# Nanobody mutations against a gamma-glutamylcyclotransferase family protein

Target, a gamma-glutamylcyclotransferase family protein: MTTLFTYGTLKRGFQNHHRIFGGYDIKITPAWTYGKLYDLGYFPALTEGNNKVYGELIEFDNPEILNRVDYLEGFKGKNHPHNYYERRMVDVFVGDDTVTAWAYFLNKSKIIESDGELITSGVW

Starting nanobody (both chains numbered sequentially): QVQLQESGGGLVQAGGSLRLSCAASGHVAVQPPVGWFRQAPGKEREFVGAISASGDSTSYADSVKDRFTISRDNAKNTVYLEMNNLKPEDTAVYYCAAMATLFGIGTLPDEYEYWGQGTQVTVSS

Structure prediction before any mutation:
Amino acid sequence: MTTLFTYGTLKRGFQNHHRIFGGYDIKITPAWTYGKLYDLGYFPALTEGNNKVYGELIEFDNPEILNRVDYLEGFKGKNHPHNYYERRMVDVFVGDDTVTAWAYFLNKSKIIESDGELITSGVW
Amino acid sequence: QVQLQESGGGLVQAGGSLRLSCAASGHVAVQPPVGWFRQAPGKEREFVGAISASGDSTSYADSVKDRFTISRDNAKNTVYLEMNNLKPEDTAVYYCAAMATLFGIGTLPDEYEYWGQGTQVTVSS
């Protein structure tokens, strides 16, 4: 069982959702986490922070799905020097429950370089 | 929202050249892969070529390989399609499209989230 928090293009109704998850057995639940959500134009990014960031918790058993998401996000392994996003375990809130899930985080230096815009609503 | 707009289309004689531009407007903090597609009347939208986010990799349909070149200027949020040795069968509406990711190059229209309005290219004999 793998649990992934999504806040951007992997959410239902967004382009990468069907490409990554279509044809696989998954469970989706509305959820949120603490962080800061930035608009990069074509897609968003998540950093550490204390804002509420809203998205979806996606649960699946097939380990190949996470490999496909890692490829999409440019994650080449923990602490890899060429990672674009870093994948971390974080607390995610589902109703009154708290679960631990994977989420992809962007380095603060790339936010600065990209001049990303904070999304105060927490919804992309 | 990011919006894409093609320009540079028009009428050209066979053997001639055109350069299309695909300009992105709105808040553009990062540059995704961009593809060019074309659609002739009564036909499905077909892949022409694509360029990676960095601009280091390109891919082309066999029918345009060696005649068309895709480049990008990320400082201007613009992707170019340079079309040389044009043929009447290149006549179509040309669209640029952007993926909602930084990695990979798609060849299918469904892999692209953002689309321009299209620009007409007509090649006369």
């Amino acid at each position: 069982m793998t649990t992934l928090f999504t806040y951007g293009t992997l959410k239902r109704g967004f382009q990468n959702h069907h490409r990554i998850f279509g044809g696989y057995d998954i469970k989706i639940t509305p959820a949120w986490t603490y962080g800061k959500l930035y608009d990069l134009g074509y897609f968003p990014a998540l950093t550490e922070g204390n804002n509420k960031v809203y998205g979806e918790l996606i649960e699946f058993d097939n380990p190949e799905i996470l490999n496909r998401v890692d490829y999409l996000e440019g994650f080449k392994g923990k602490n890899h020097p060429h990672n674009y996003y870093e994948r971390r375990m974080v607390d995610v809130f589902v109703g009154d429950d708290t679960v631990t899930a994977w989420a992809y985080f962007l380095n603060k230096s790339k936010i600065i370089e990209s001049d990303g815009e904070l999304i105060t609503s927490g919804v992309w | 929202q990011v919006q894409l707009q093609e320009s540079g289309g028009g009428l050209v004689q066979a053997g001639g050249s055109l350069r299309l531009s695909c300009a992105a407007s709105g808040h553009v903090a990062v540059q995704p892969p961009v593809g060019w597609f074309r659609q002739a009347p009564g036909k499905e939208r077909e892949f022409v070529g694509a360029i990676s986010a960095s601009g280091d990799s390109t891919s082309y349909a066999d029918s345009v390989k060696d005649r068309f070149t895709i480049s990008r200027d990320n400082a201007k949020n613009t992707v170019y399609l340079e079309m040389n040795n044009l043929k009447p069968e290149d006549t179509a509406v040309y669209y640029c499209a952007a993926m909602a990711t930084l990695f990979g190059i798609g060849t299918l229209p469904d892999e692209y989230e953002y689309w321009g309005q299209g620009t007409q290219v007509t090649v006369s004999s």

All structures and effects on binding are computed predictions, not measurements.

## Candidate 1

Problem: How do A29T in CDR1 and Y112S in CDR3 affect the starting nanobody?

Solution: They are predicted to destabilize the complex. Binder A29 had a backbone hydrogen bond with target L40 and nestled against target L40 and S114; binder Y112 had no lasting contact. Branched threonine may crowd that spot, but no reliable pose emerges.

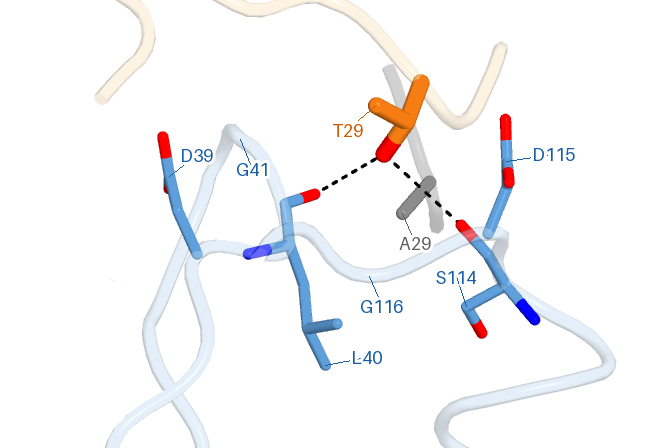
A29T near target L40 and S114, with the old side chain gray, the new one orange and target residues blue. These views use one predicted model apiece and draw its polar contacts as dashes; only those that persist from model to model count as bonds in the text.

## Candidate 2

Problem: What if the starting design takes A100V and Y114R, both in CDR3?

Solution: The pair is expected to hurt. Binder A100 had a backbone hydrogen bond to target N16, while binder Y114 lay against target Y42 and bonded to its backbone. The new pose is uncertain; crowding or the lost aromatic ring could be responsible.

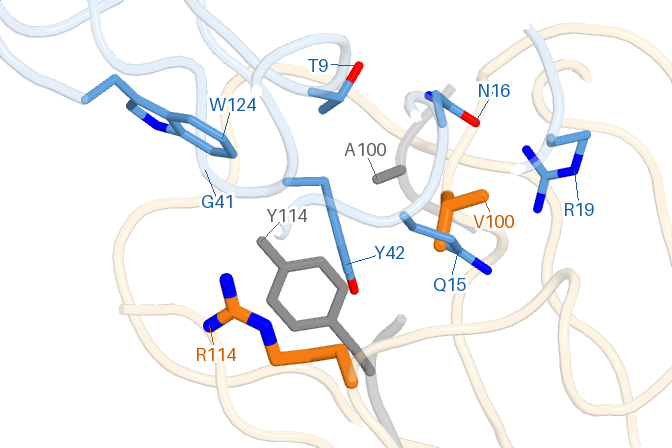
A100V and Y114R, overlaid on the earlier pose, near target N16 and Y42.

## Candidate 3

Problem: How does the starting design fare with A100F and L102I?

Solution: The predicted effect is damaging. Binder L102 had rested on target F43 and Y84. Isoleucine branches closer to the backbone, and phenylalanine adds bulk beside target N16. Either might interfere, but the nanobody cannot be placed reliably.

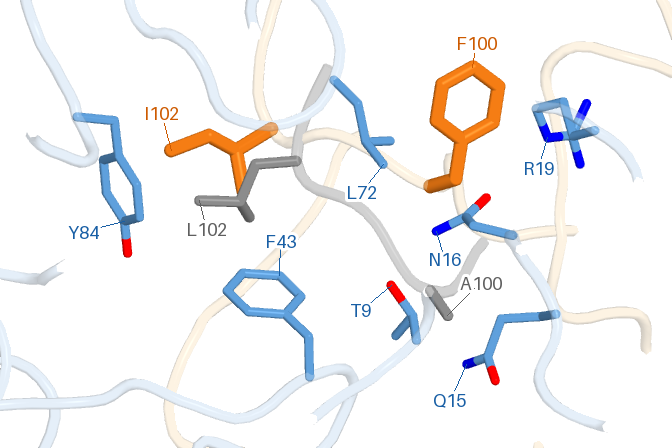
A100F and L102I near target N16, F43 and Y84.

## Candidate 4

Problem: What do A29G and T101S, each removing a methyl group, do to the starting design?

Solution: They are predicted to stabilize the complex and become the running best. Both residues lose packing but keep their hydrogen bonds, G29 to the backbone of target L40 and S101 to that of target L72. Binder H27 trades its bond to target E117 for one to the target D115 backbone. Smaller residues may let the loops settle, though neither mutation is tested alone.

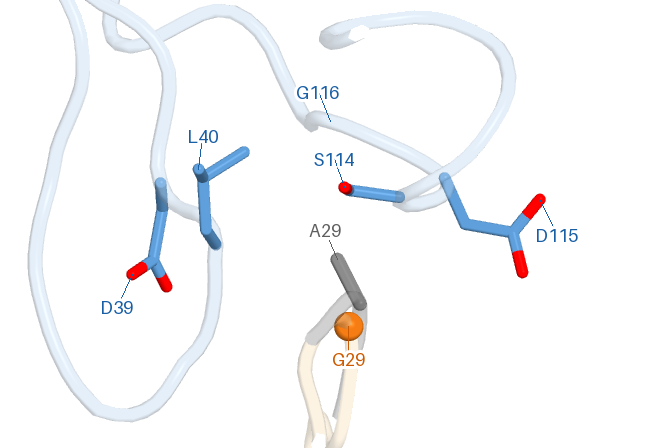
A29G near target L40 and S114.

## Candidate 5

Problem: Does the running best benefit from L102T?

Solution: No, the mutation is expected to hurt. Threonine still touches target F43 and Y84, but binder S101 loses its bond to target L72, and binder V30 leaves target Y42. A polar side chain probably suits this aromatic patch less well.

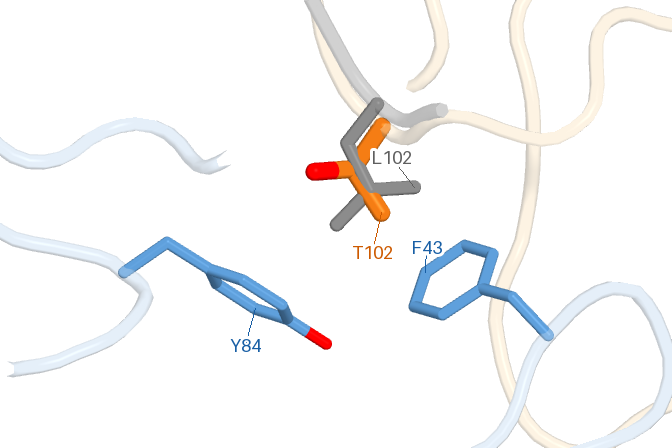
L102T beside target F43 and Y84.

## Candidate 6

Problem: What about L102P instead?

Solution: It is predicted to be highly advantageous and joins the running best. Proline keeps the contacts with target F43 and Y84. Binder L4 reaches target Y42 and binder H27 regains its bond to target E117, although the hydrogen bonds of binder A100 and S101 disappear. The contacts alone do not explain so large a gain; the nonpolar ring may hold CDR3 in a favorable shape.

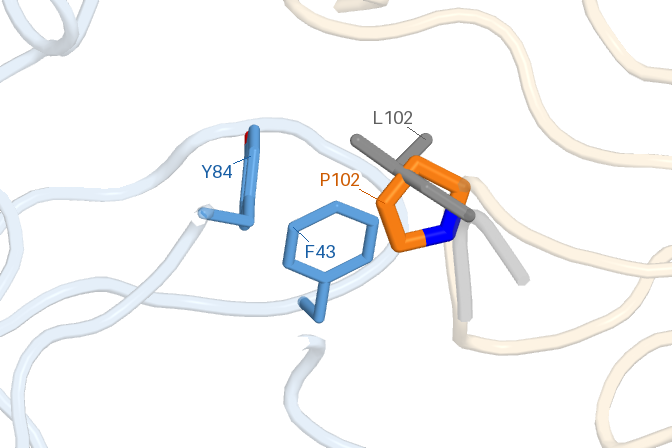
L102P beside target F43 and Y84.

## Candidate 7

Problem: What follows from adding A100G and E111D in CDR3?

Solution: The pair is expected to help and is carried forward. Where A100 only touched target T9, G100 forms backbone hydrogen bonds to target T9 and N16. D111 adds a salt bridge to the contact E111 had with target R19, and binder P102 reaches target E73 and Y85. Closer backbone approach and charge pairing may both contribute.

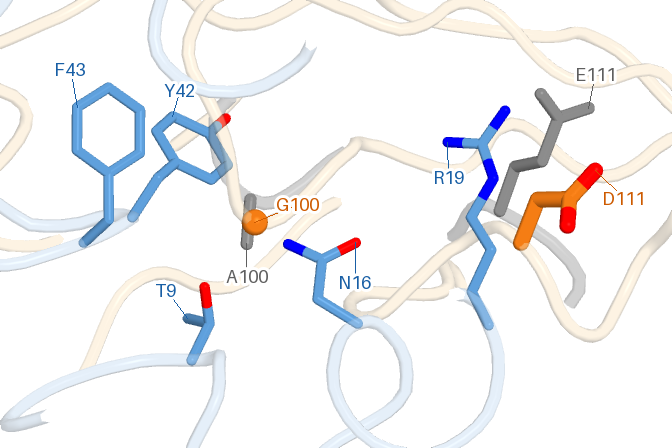
A100G and E111D near target T9, N16 and R19.

## Candidate 8

Problem: How does the running best respond to D110Y and Y114G?

Solution: A large destabilization is predicted, with no dependable pose. Binder D110 only grazed target Q15, whereas glycine at 114 removes the ring that lay against target Y42. That loss is the likelier cause, though it is not isolated.

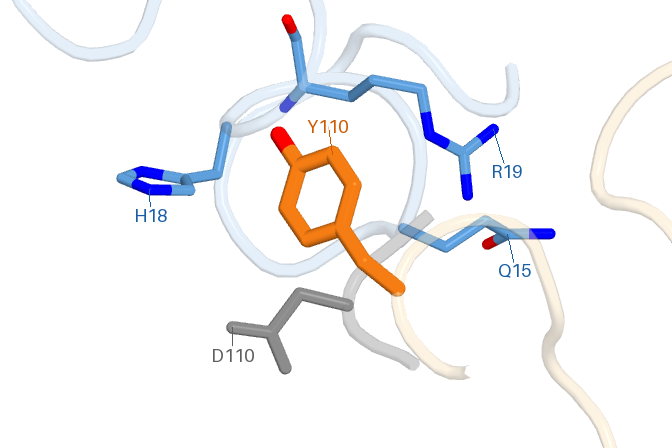
D110Y near target Q15, H18 and R19.

## Candidate 9

Problem: What happens when G29N and G104R replace glycines in CDR1 and CDR3?

Solution: They are expected to hurt badly. N29 adds hydrogen bonds to the backbone of target S114 and D115, but binder H27 loses its packing on target D39 and L40. G104 had a backbone hydrogen bond to target R19; R104 instead brings a positive charge beside that arginine, which probably repels it.

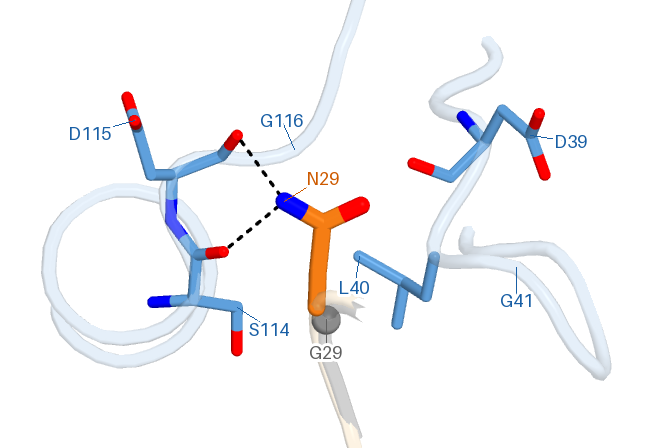
G29N near target L40, S114 and D115.

## Candidate 10

Problem: What does S101H do on its own?

Solution: The mutation is predicted to be very damaging. Histidine touches target L72 as serine did, but neighboring P102 loses target E73 and Y85. The larger side chain seems to push the loop out of position.

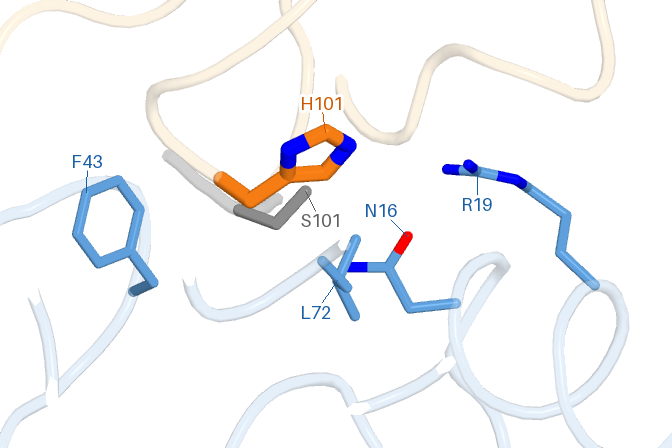
S101H near target N16 and L72.

## Candidate 11

Problem: How do S101L and I105V in CDR3 compare with the running best?

Solution: They are predicted to destabilize the complex strongly. L101 touches target N16 as well as L72, but the backbone bonds from binder G100 to target N16 and binder G104 to target R19 vanish. V105 gives up only a faint contact with target R19, so bulk at 101 is again the suspect.

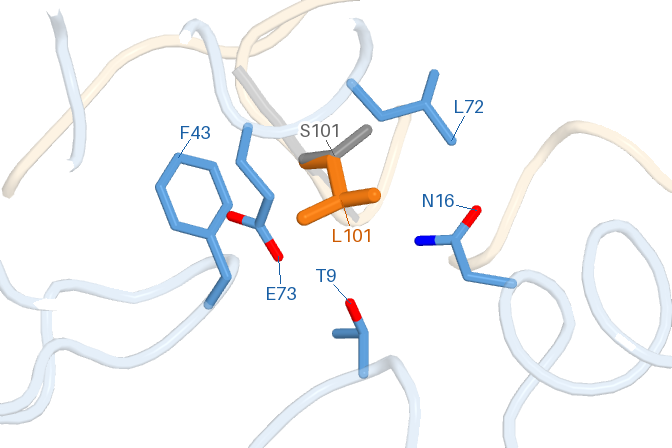
S101L near target N16 and L72.

## Candidate 12

Problem: What is the effect of G104R paired with Y112F?

Solution: Heavy damage is predicted, and the pose is unresolved. Binder Y112 only brushed target Q15, so its hydroxyl probably matters less than replacing the glycine bonded to target R19 with a large, like-charged residue.

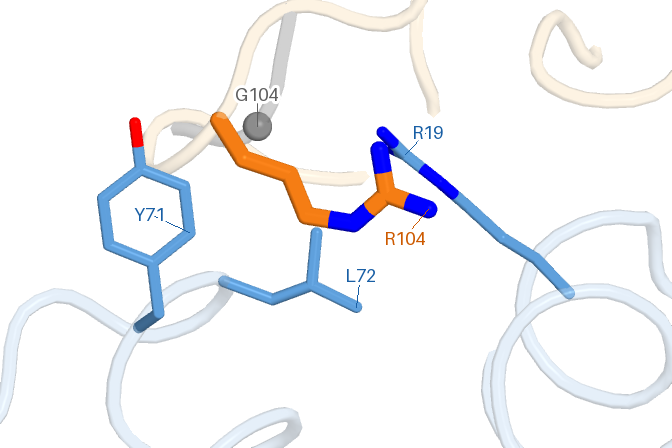
G104R, overlaid on the earlier pose, near target R19, Y71 and L72.

## Candidate 13

Problem: How does the running best fare with V28W in CDR1 and G104L?

Solution: These mutations are expected to hurt severely, leaving no trustworthy pose. Binder V28 had skimmed target L40 and Y42. Leucine is uncharged, so size or backbone shape may also matter beside target R19, although the bulky tryptophan could be responsible.

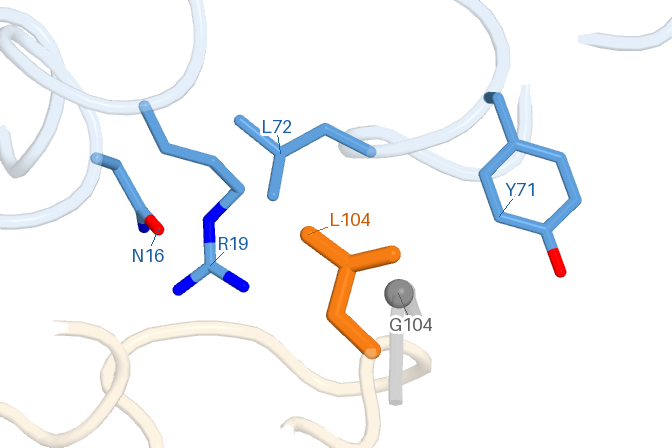
G104L near target R19, Y71 and L72.

## Candidate 14

Problem: What do G100P and E113R in CDR3 bring?

Solution: Their predicted effect is destabilizing. Proline, which has no backbone NH, touches target T9 and Q15 but loses glycine's hydrogen bonds. R113 stays against target F14 and Q15, much like E113. Binder G29 and V30 also lose their backbone bonds with target L40, suggesting a shift that reaches CDR1.

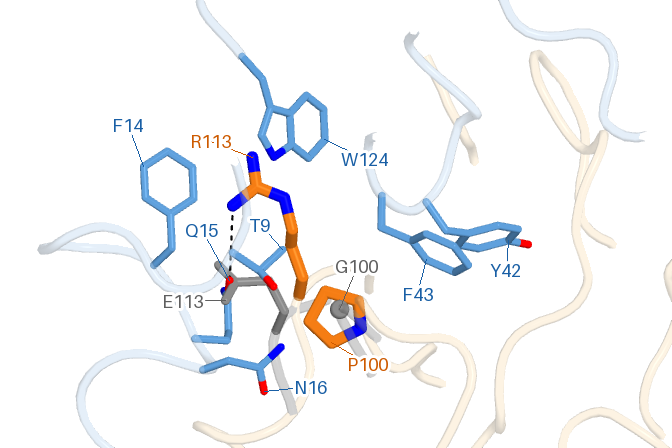
G100P and E113R near target T9, F14, Q15 and N16.

## Candidate 15

Problem: What if P102F and G104Y add aromatic rings to CDR3?

Solution: The pair is predicted to be highly damaging. Binder P102 had fitted among target F43, L72, E73, Y84 and Y85, with binder G104 beside target R19. Large rings may not fit these places, but no firm pose is available to show it.

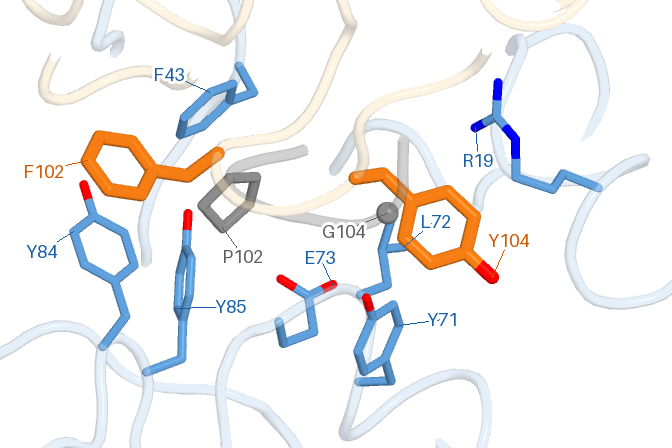
P102F and G104Y near target R19, F43, L72 and Y84.

## Candidate 16

Problem: How does S101N alone affect the running best?

Solution: It is expected to hurt greatly, and the binding position becomes uncertain. Asparagine is polar like serine but larger. Taken with histidine and leucine, this suggests limited room beside target L72.

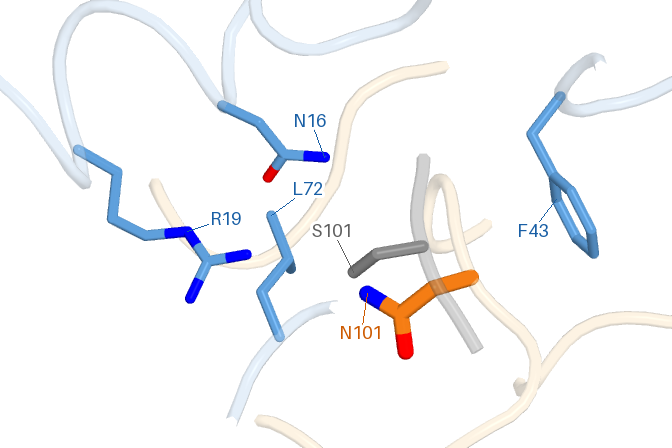
S101N near target N16 and L72.

## What the predictions favor

The best design is candidate 7, which carries A29G, A100G, T101S, L102P and E111D. It is predicted to be far more stable in complex than the start, with a confidently modelled interface.

Final nanobody: QVQLQESGGGLVQAGGSLRLSCAASGHVGVQPPVGWFRQAPGKEREFVGAISASGDSTSYADSVKDRFTISRDNAKNTVYLEMNNLKPEDTAVYYCAAMGSPFGIGTLPDDYEYWGQGTQVTVSS

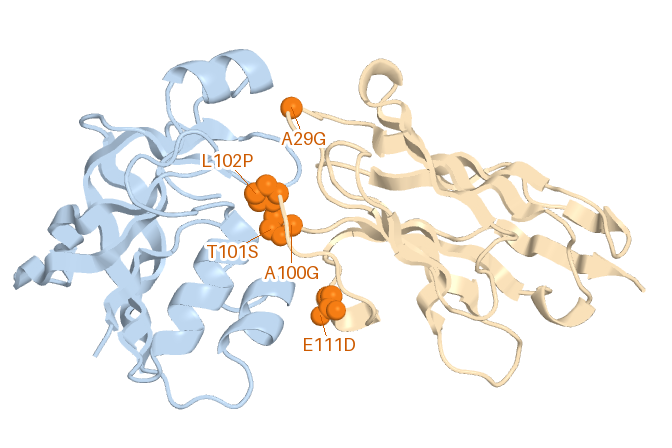
The final complex, with the target pale blue, the binder pale orange and the changed side chains as orange spheres.

The predictions favor a compact CDR3: glycine at 100 for backbone bonds to target T9 and N16, serine at 101 beside target L72, and proline at 102 against target F43 and Y84. Binder F103, never varied, covers target L72, E73, G74 and Y84. Target R19 appears best met by glycine at 104 and aspartate at 111.

In CDR1, binder G29 and V30 bond to the backbone of target L40, while binder H27 bonds to target D39. Target Y42 is surrounded by binder V2, L4, V30, P32, A98 and Y114, suggesting a need for nonpolar and aromatic partners.

The predictions disfavor enlarging binder positions 29, 100, 101 and 104, placing threonine at 102, putting positive charge near target R19, and removing the ring of binder Y114. Only positions 101 and 102 are tested by single mutations, so the other preferences are less certain.